The target is a tail fiber protein, with the sequence: MAEYGISTWDANGKYNNYGIKPSVVVGMFSLSTGQVSGSYTFNVPSGYKLSYAISLDEGSSAGDRRKITISGNKITISNAGSSIGADIWPTTKCDVVVFLETA

The starting design is a 72-residue minibinder: EFKLPFKAPTDDRIVSATAVLEGGILRITIKFEGRDKPFTIIIPNAKDFRVGDIVNIFDKDGKVLEVPRITN

Computed backbone of the complex, before any changes:
Amino acid sequence: MAEYGISTWDANGKYNNYGIKPSVVVGMFSLSTGQVSGSYTFNVPSGYKLSYAISLDEGSSAGDRRKITISGNKITISNAGSSIGADIWPTTKCDVVVFLETA
Amino acid sequence: EFKLPFKAPTDDRIVSATAVLEGGILRITIKFEGRDKPFTIIIPNAKDFRVGDIVNIFDKDGKVLEVPRITN
Repeated sequence: MAEYGISTWDANGKYNNYGIKPSVVVGMFSLSTGQVSGSYTFNVPSGYKLSYAISLDEGSSAGDRRKITISGNKITISNAGSSIGADIWPTTKCDVVVFLETA
Repeated sequence: EFKLPFKAPTDDRIVSATAVLEGGILRITIKFEGRDKPFTIIIPNAKDFRVGDIVNIFDKDGKVLEVPRITN
């Protein structure tokens, strides 16, 4: 599979300091179709916090939706039933990229 | 600069990309040659991005492939 990268810049093509805080990728994990549980722990230095990005390929999901929750140095996957809202996703197969932001 | 990696669902080339900011969520939709279904990269905590910002999508060698502007 091909690998790519994304970066962002302001409207004038200059480095965007107001919308993107300096970060580094600290991990990646995959979620299976239908998966509604999981716990992932990362090393988070002082002055930083965790954030994530999710890659969704339109495909099969299995009933319930999943919620991705960040608490401190942990990312938790939980069953969200039929809920729709922030950090709640269909249970499709996906990749999650975990990165640091300045706190 | 911020660099977010992603793995493509296919080896086919990227033919277009869009970037939409809505409700503090950034959605980057990528179309690959030969696929009907789009592939979406979502940054759910994206409140500080601005409409008009540029998203560079580049390959493993650093070659810039698409440069969509963020819209809403």

The site centers on two target strands, which the starting binder joins through backbone hydrogen bonds. Binder strands 1 and 5 pair with the target stretch from Y4 to W9, and binder strand 4 pairs with target I54 and L56. Nearby target residues include the nonpolar I20, V97 and F99 and the acidic D57 and E58.

All structures and binding outcomes here are computed predictions, not measurements. Each trial is compared with the parent sequence, meaning the best design so far, and its mutations are kept only if it improves on that parent.

Trial 1, D12T with V55F, is predicted to be harmful. Binder position 12 only grazes target Y4 with either side chain. The new phenylalanine lies against target I6 and T8, which valine hardly reaches, but binder L4 loses target A53 and V97. The ring may be too bulky to fit without disturbing its neighbors.

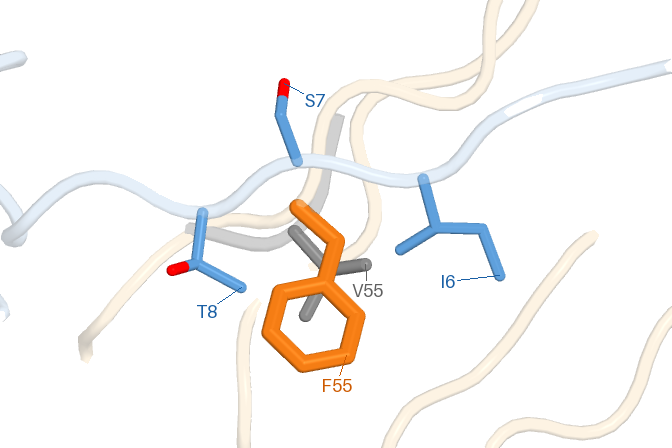
V55F beside target I6, S7 and T8, with the old side chain gray, the new one orange and target residues blue. The close-ups each come from a single predicted structure, whose polar contacts are dashed; the text follows the consensus of the predictions, so the two can differ.

Trial 2 makes I28H and I57K, for a large predicted loss. Binder I28 rests on target I6, whereas histidine finds no lasting partner, and position 57 stays marginal to the interface. The binder shifts, and its L4 loses the backbone bond to target I6. Polar groups at these two strand positions may upset the hydrophobic packing that supports the interface.

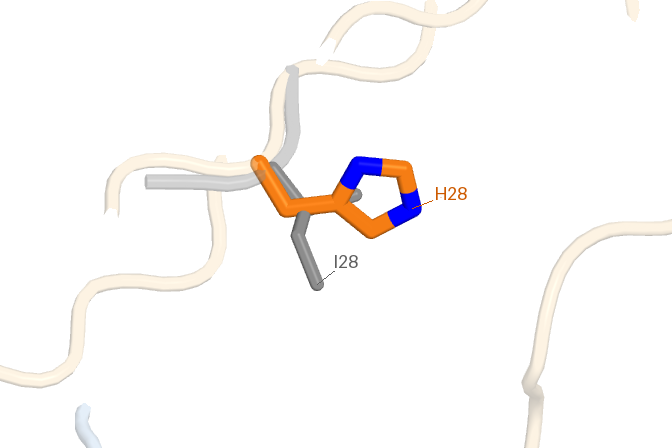
I28H, with the old binder superimposed on the new pose.

In trial 3, F2Y and F6I are computed to be strongly unfavorable. Tyrosine at binder position 2 keeps target I20 and S23 but loses F99. Isoleucine at position 6 retains the backbone bond to target Y4 and the contacts with Y4 and I6. Either an added hydroxyl in nonpolar surroundings or the missing ring at position 6 could be responsible.

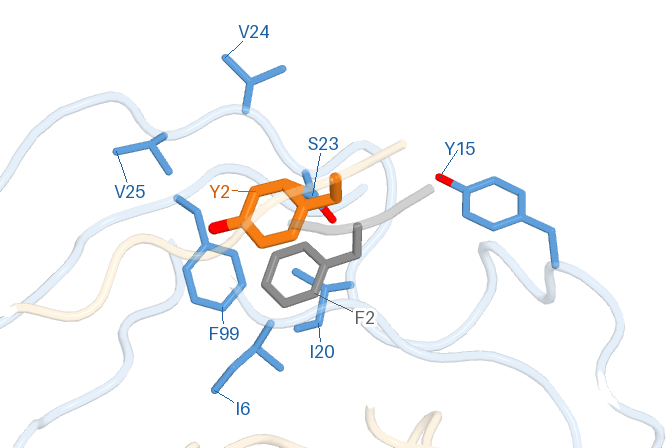
F2Y among target residues including I20, S23 and F99.

Trial 4 pairs R50V with I54W, and predicted affinity is lower. Valine gives up the contact that the long arginine makes with target Y18. Tryptophan, like the isoleucine it replaces, touches target W9 and bonds to its backbone, so the extra bulk finds no new partner. Binder L4 also slips away from target A53 and V97.

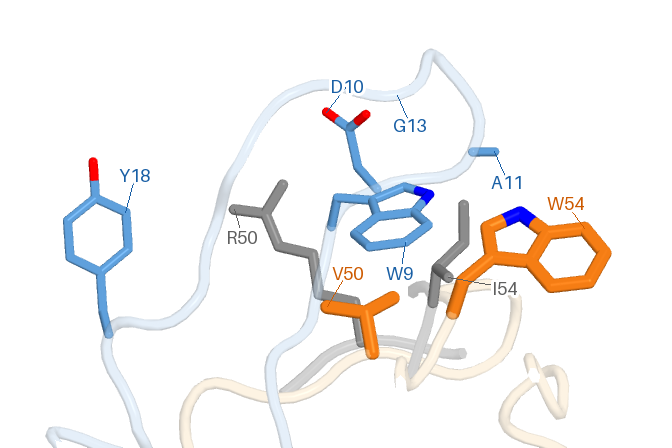
I54W and R50V with target W9, D10, A11, G13 and Y18.

Trial 5, L4Y with F39H, is predicted to be harmless but no improvement. Tyrosine still fits against target A53 and F99, but loses V97 and the backbone bond to I6. Histidine adds hydrogen bonds to target S55, D57 and the L56 backbone, which a phenyl ring cannot make. A loss at one site may offset a gain at the other.

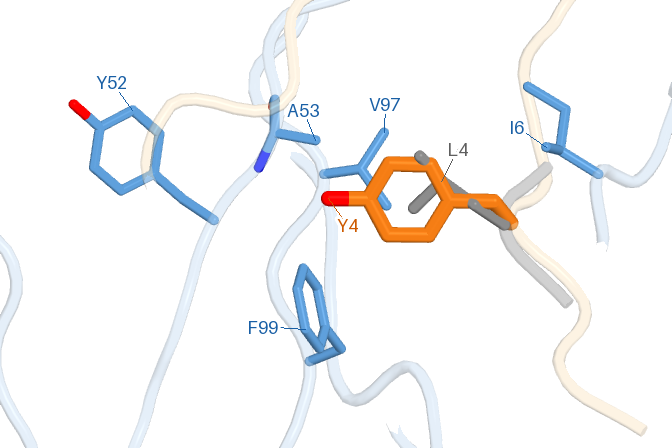
L4Y with target I6, Y52, A53, V97 and F99.

With F39K and R50K in trial 6, predicted affinity is about unchanged. Binder K39 hydrogen-bonds to target S55 and forms a salt bridge with target D57, but binder R35 loses its own bridge to D57, so one charge pair seems simply to replace another. Binder K50 only brushes target Y18.

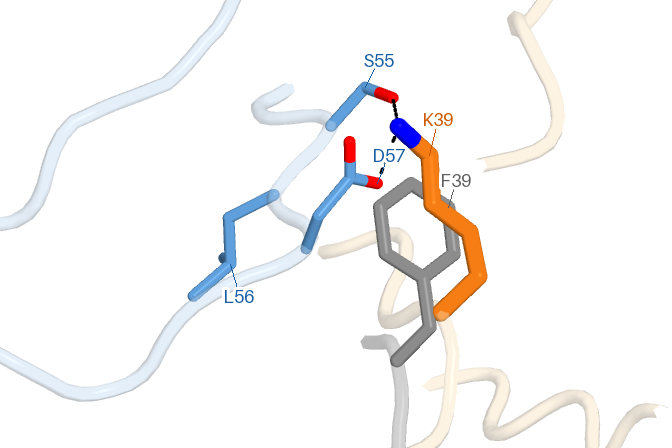
F39K beside target S55, L56 and D57.

Trial 7 introduces I42L and I54N and is computed to be neutral. Leucine keeps target W89 but no longer leans on target I54 and L56, while asparagine gives up the packing against target W9. Both binder positions retain their backbone hydrogen bonds, which may be why the changes are tolerated.

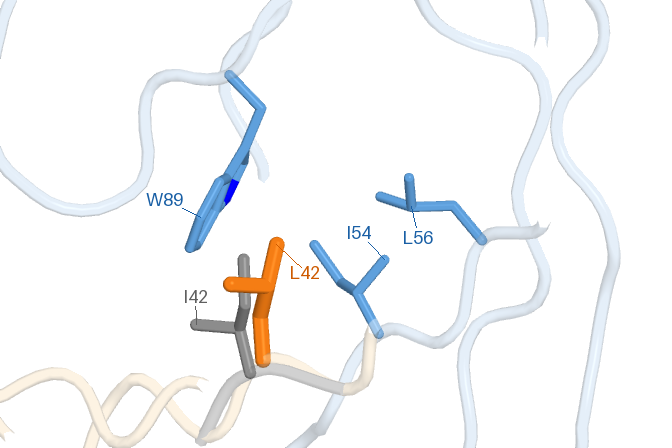
I42L with target I54, L56 and W89.

Trial 8, P44M with F58H, is predicted to be very harmful. Methionine touches target Y52 and W89, as proline does. Binder F58 covers target G5, I6 and S7; histidine adds a hydrogen bond to the G5 backbone but loses S7. Glycine leaves a flat, open patch on a strand, which a broad nonpolar ring may cover better, though the trial does not separate the two mutations.

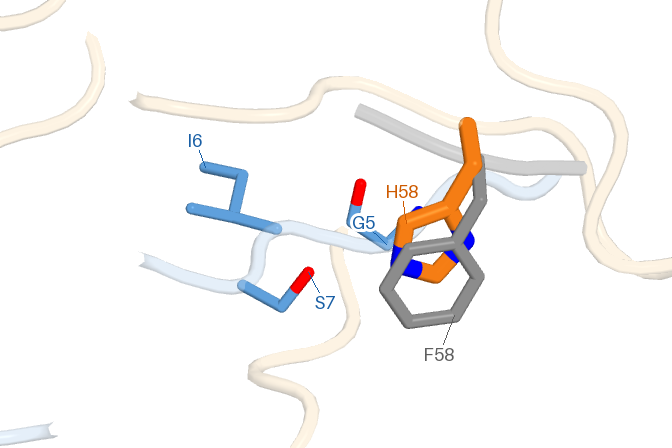
F58H over target G5, I6 and S7.

Trial 9 makes K7R and G23N, for a predicted gain. Binder position 7 moves from target E3 to target M28, while position 23 has no stable target contact before or after. Binder T40 picks up target L56, and some contact with target A2 is lost. Arginine's longer reach may help, but the contacts offer no clear explanation. Both mutations enter the parent sequence.

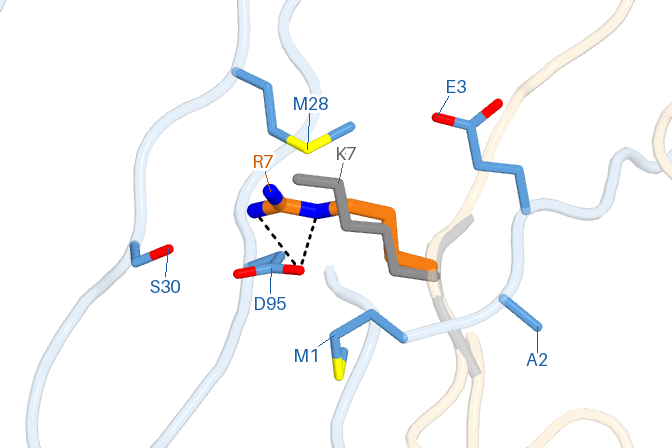
K7R among target residues including E3, M28, S30 and D95.

In trial 10, L4I and I25N are computed to be favorable. Isoleucine keeps the backbone bond to target I6 and the packing against A53 and V97, though not F99. Binder position 25 remains at the fringe of target W89. Elsewhere, binder R7 gains a hydrogen bond to target S30, and binder F49 reaches target N16. Isoleucine's preference for strands may steady the pairing, although neither mutation is tested alone. Both are carried forward.

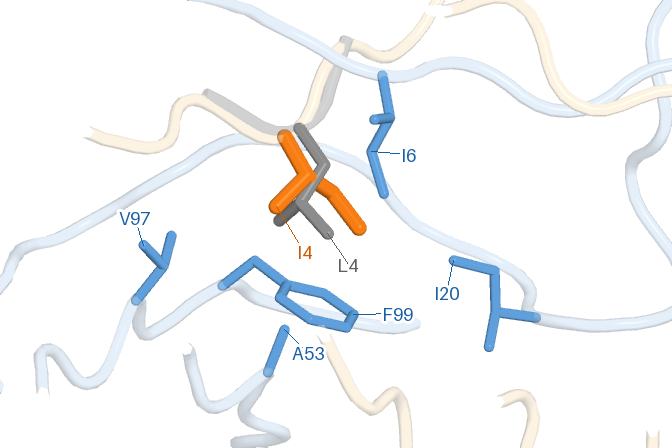
L4I with target I6, I20, A53, V97 and F99.

Trial 11 combines F2I and R7E, and predicted affinity is much lower. In the parent sequence, binder F2 lies along target P22 to V25 and against F99; isoleucine instead meets target Y15, I20 and P22. Binder R7 has a hydrogen bond to target S30 and a salt bridge to D95. Glutamate loses both and puts a negative charge near target E3 and D95. Repulsion and poorer packing probably both contribute.

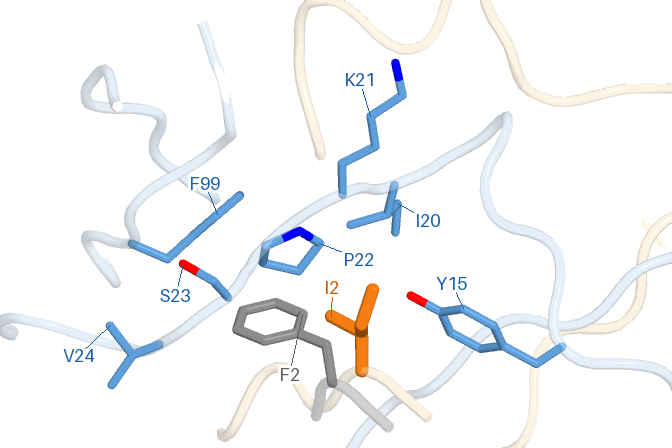
F2I among target residues including Y15, I20, P22 and F99.

Trial 12, I42V with F49Y, gives a predicted loss. Valine preserves the backbone bond to target I54 and the contact with W89. Binder F49 nestles among target T8, N16, G19 and I20, whereas tyrosine keeps only T8. This suggests that the niche has little room for a hydroxyl.

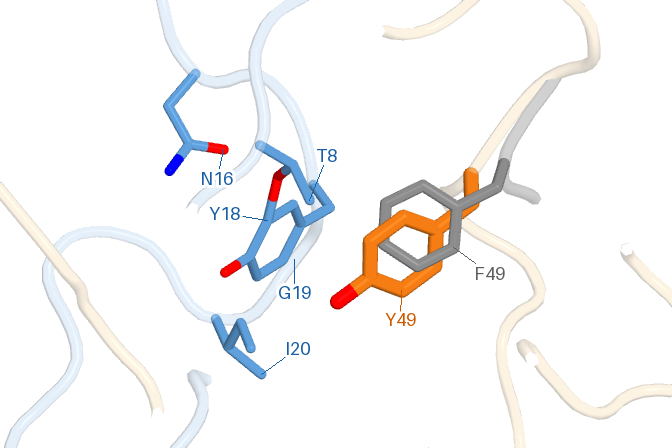
F49Y with target T8, N16, Y18, G19 and I20.

F6Y and R50Y, in trial 13, are predicted to be strongly harmful. Binder Y6 keeps the phenylalanine's contacts and adds target G5, but binder A8 loses its backbone bond to target A2, and binder I14 parts from target Y4. The hydroxyl may be pushing this region out of place. Tyrosine at binder position 50 also fails to hold arginine's contact with target Y18.

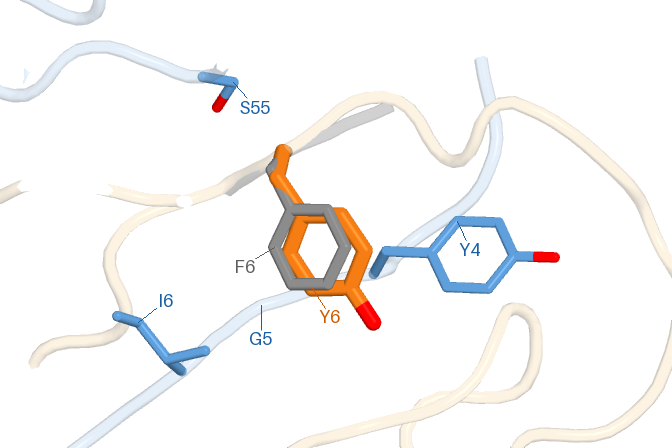
F6Y beside target Y4, G5, I6 and S55.

Trial 14 makes I41W and F58T, for a large predicted loss. Tryptophan extends binder position 41 from target I6 to A53 and S55, while the nearby salt bridge from binder R35 to target D57 disappears. Threonine hydrogen-bonds to target G5 but supplies none of the ring's packing across G5, I6 and S7. Crowding at position 41 and an uncovered strand at position 58 are both plausible causes.

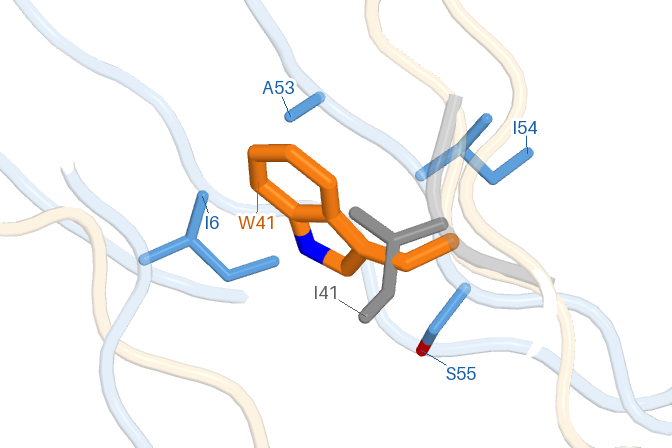
I41W with target I6, A53, I54 and S55.

In trial 15, I42V and F58P are computed to be highly unfavorable. Valine makes the same contacts as isoleucine. Proline stays bonded to target G5 and touches it, but no longer covers target I6 or S7. Together with trials 8 and 14, this points to the loss of the binder's F58 ring as the likelier cause.

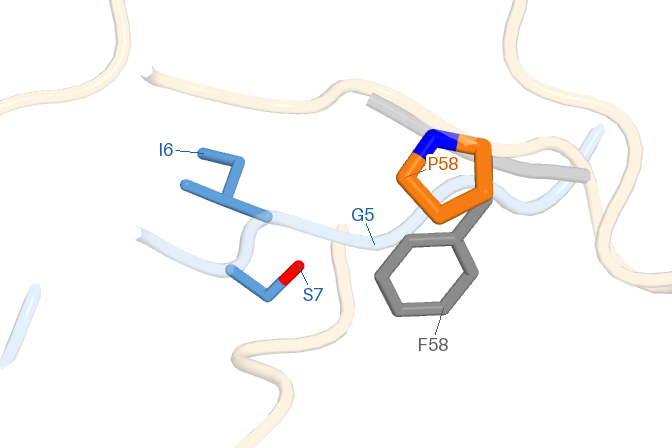
F58P over target G5, I6 and S7.

Trial 16, P44W with V55I, is predicted to be helpful. Proline touches target Y52 and W89; tryptophan spreads over target S51, Y52 and I70 and adds a backbone hydrogen bond with Y52. Unlike proline it has a backbone NH, but methionine makes no such bond in trial 8, so the large ring may help position the loop. Isoleucine at binder position 55 firms up a glancing contact with target T8, with less bulk than the phenylalanine of trial 1. Either mutation could contribute, and both join the parent sequence.

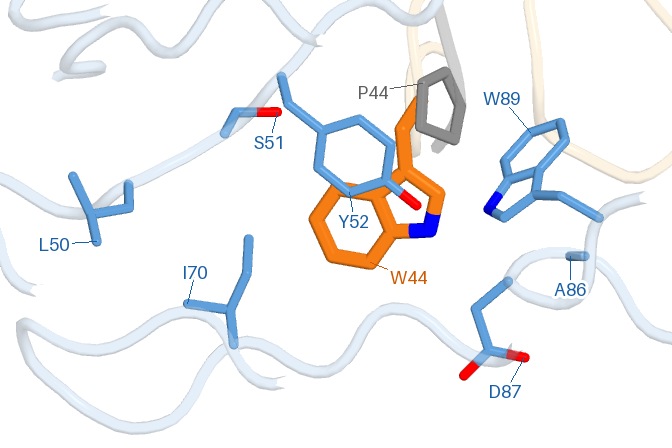
P44W among target residues including S51, Y52, I70 and W89.

Trial 17 pairs K3Y with I4V, and predicted affinity is far lower. Binder K3 hardly meets the target, while tyrosine there makes a backbone hydrogen bond to target S23. Valine keeps target I6 and A53 as partners and adds V97 and F99. However, neighboring binder F2 loses target P22, V24 and V25, which may outweigh these local additions.

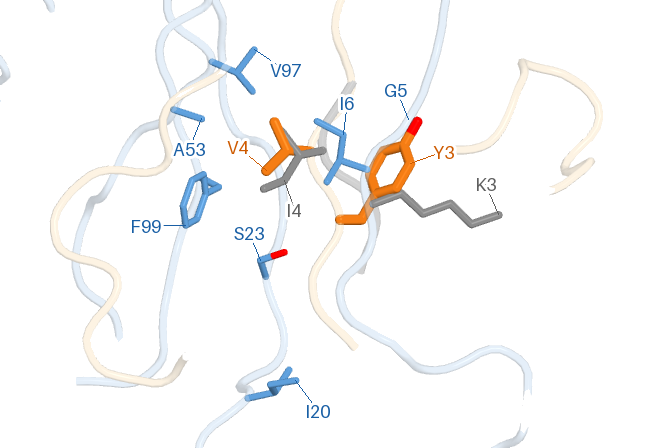
I4V and K3Y with target residues including I6, S23, A53, V97 and F99.

The best design overall comes from trial 16 and carries L4I, K7R, G23N, I25N, P44W and V55I: EFKIPFRAPTDDRIVSATAVLENGNLRITIKFEGRDKPFTIIIWNAKDFRVGDIINIFDKDGKVLEVPRITN

Its predicted binding is far better than that of the starting design, and its interface is modelled with confidence.

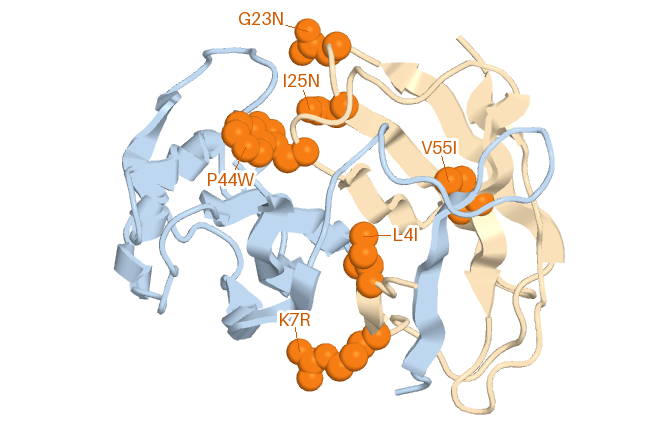
The final complex, with the target pale blue, the binder pale orange and side chains that differ from the start as orange spheres.

Against this target, the predictions favor a binder that pairs its backbone with both target strands and covers the adjoining surface with closely fitted nonpolar side chains. Binder positions 4, 6, 54, 56 and 58 pair with target Y4 to W9, and binder positions 40, 42 and 44 pair with target L56, I54 and Y52. Because every trial changes two residues, the preferences at single positions are inferences.

Phenylalanine is favored at binder position 2 against target P22 to V25 and F99, at position 6 against target Y4 and I6, at position 49 between target T8 and I20, and at position 58 over target G5 to S7. The predictions also favor isoleucine at binder positions 4, 28, 41 and 55, and tryptophan at position 44 beside target Y52. Arginine suits binder position 7, near target S30 and D95, and position 50, against target Y18. Binder N23 and N25 both end up at target A86, and positions 39 and 54 appear to tolerate polar side chains.

The changes to avoid, as predicted, are replacing any of those four phenylalanines, even with tyrosine, placing negative charge near target E3 and D95, making binder positions 28 and 57 polar, and putting large aromatic rings at binder positions 41 or 55. New contacts are not expected to help when they displace the packing around them.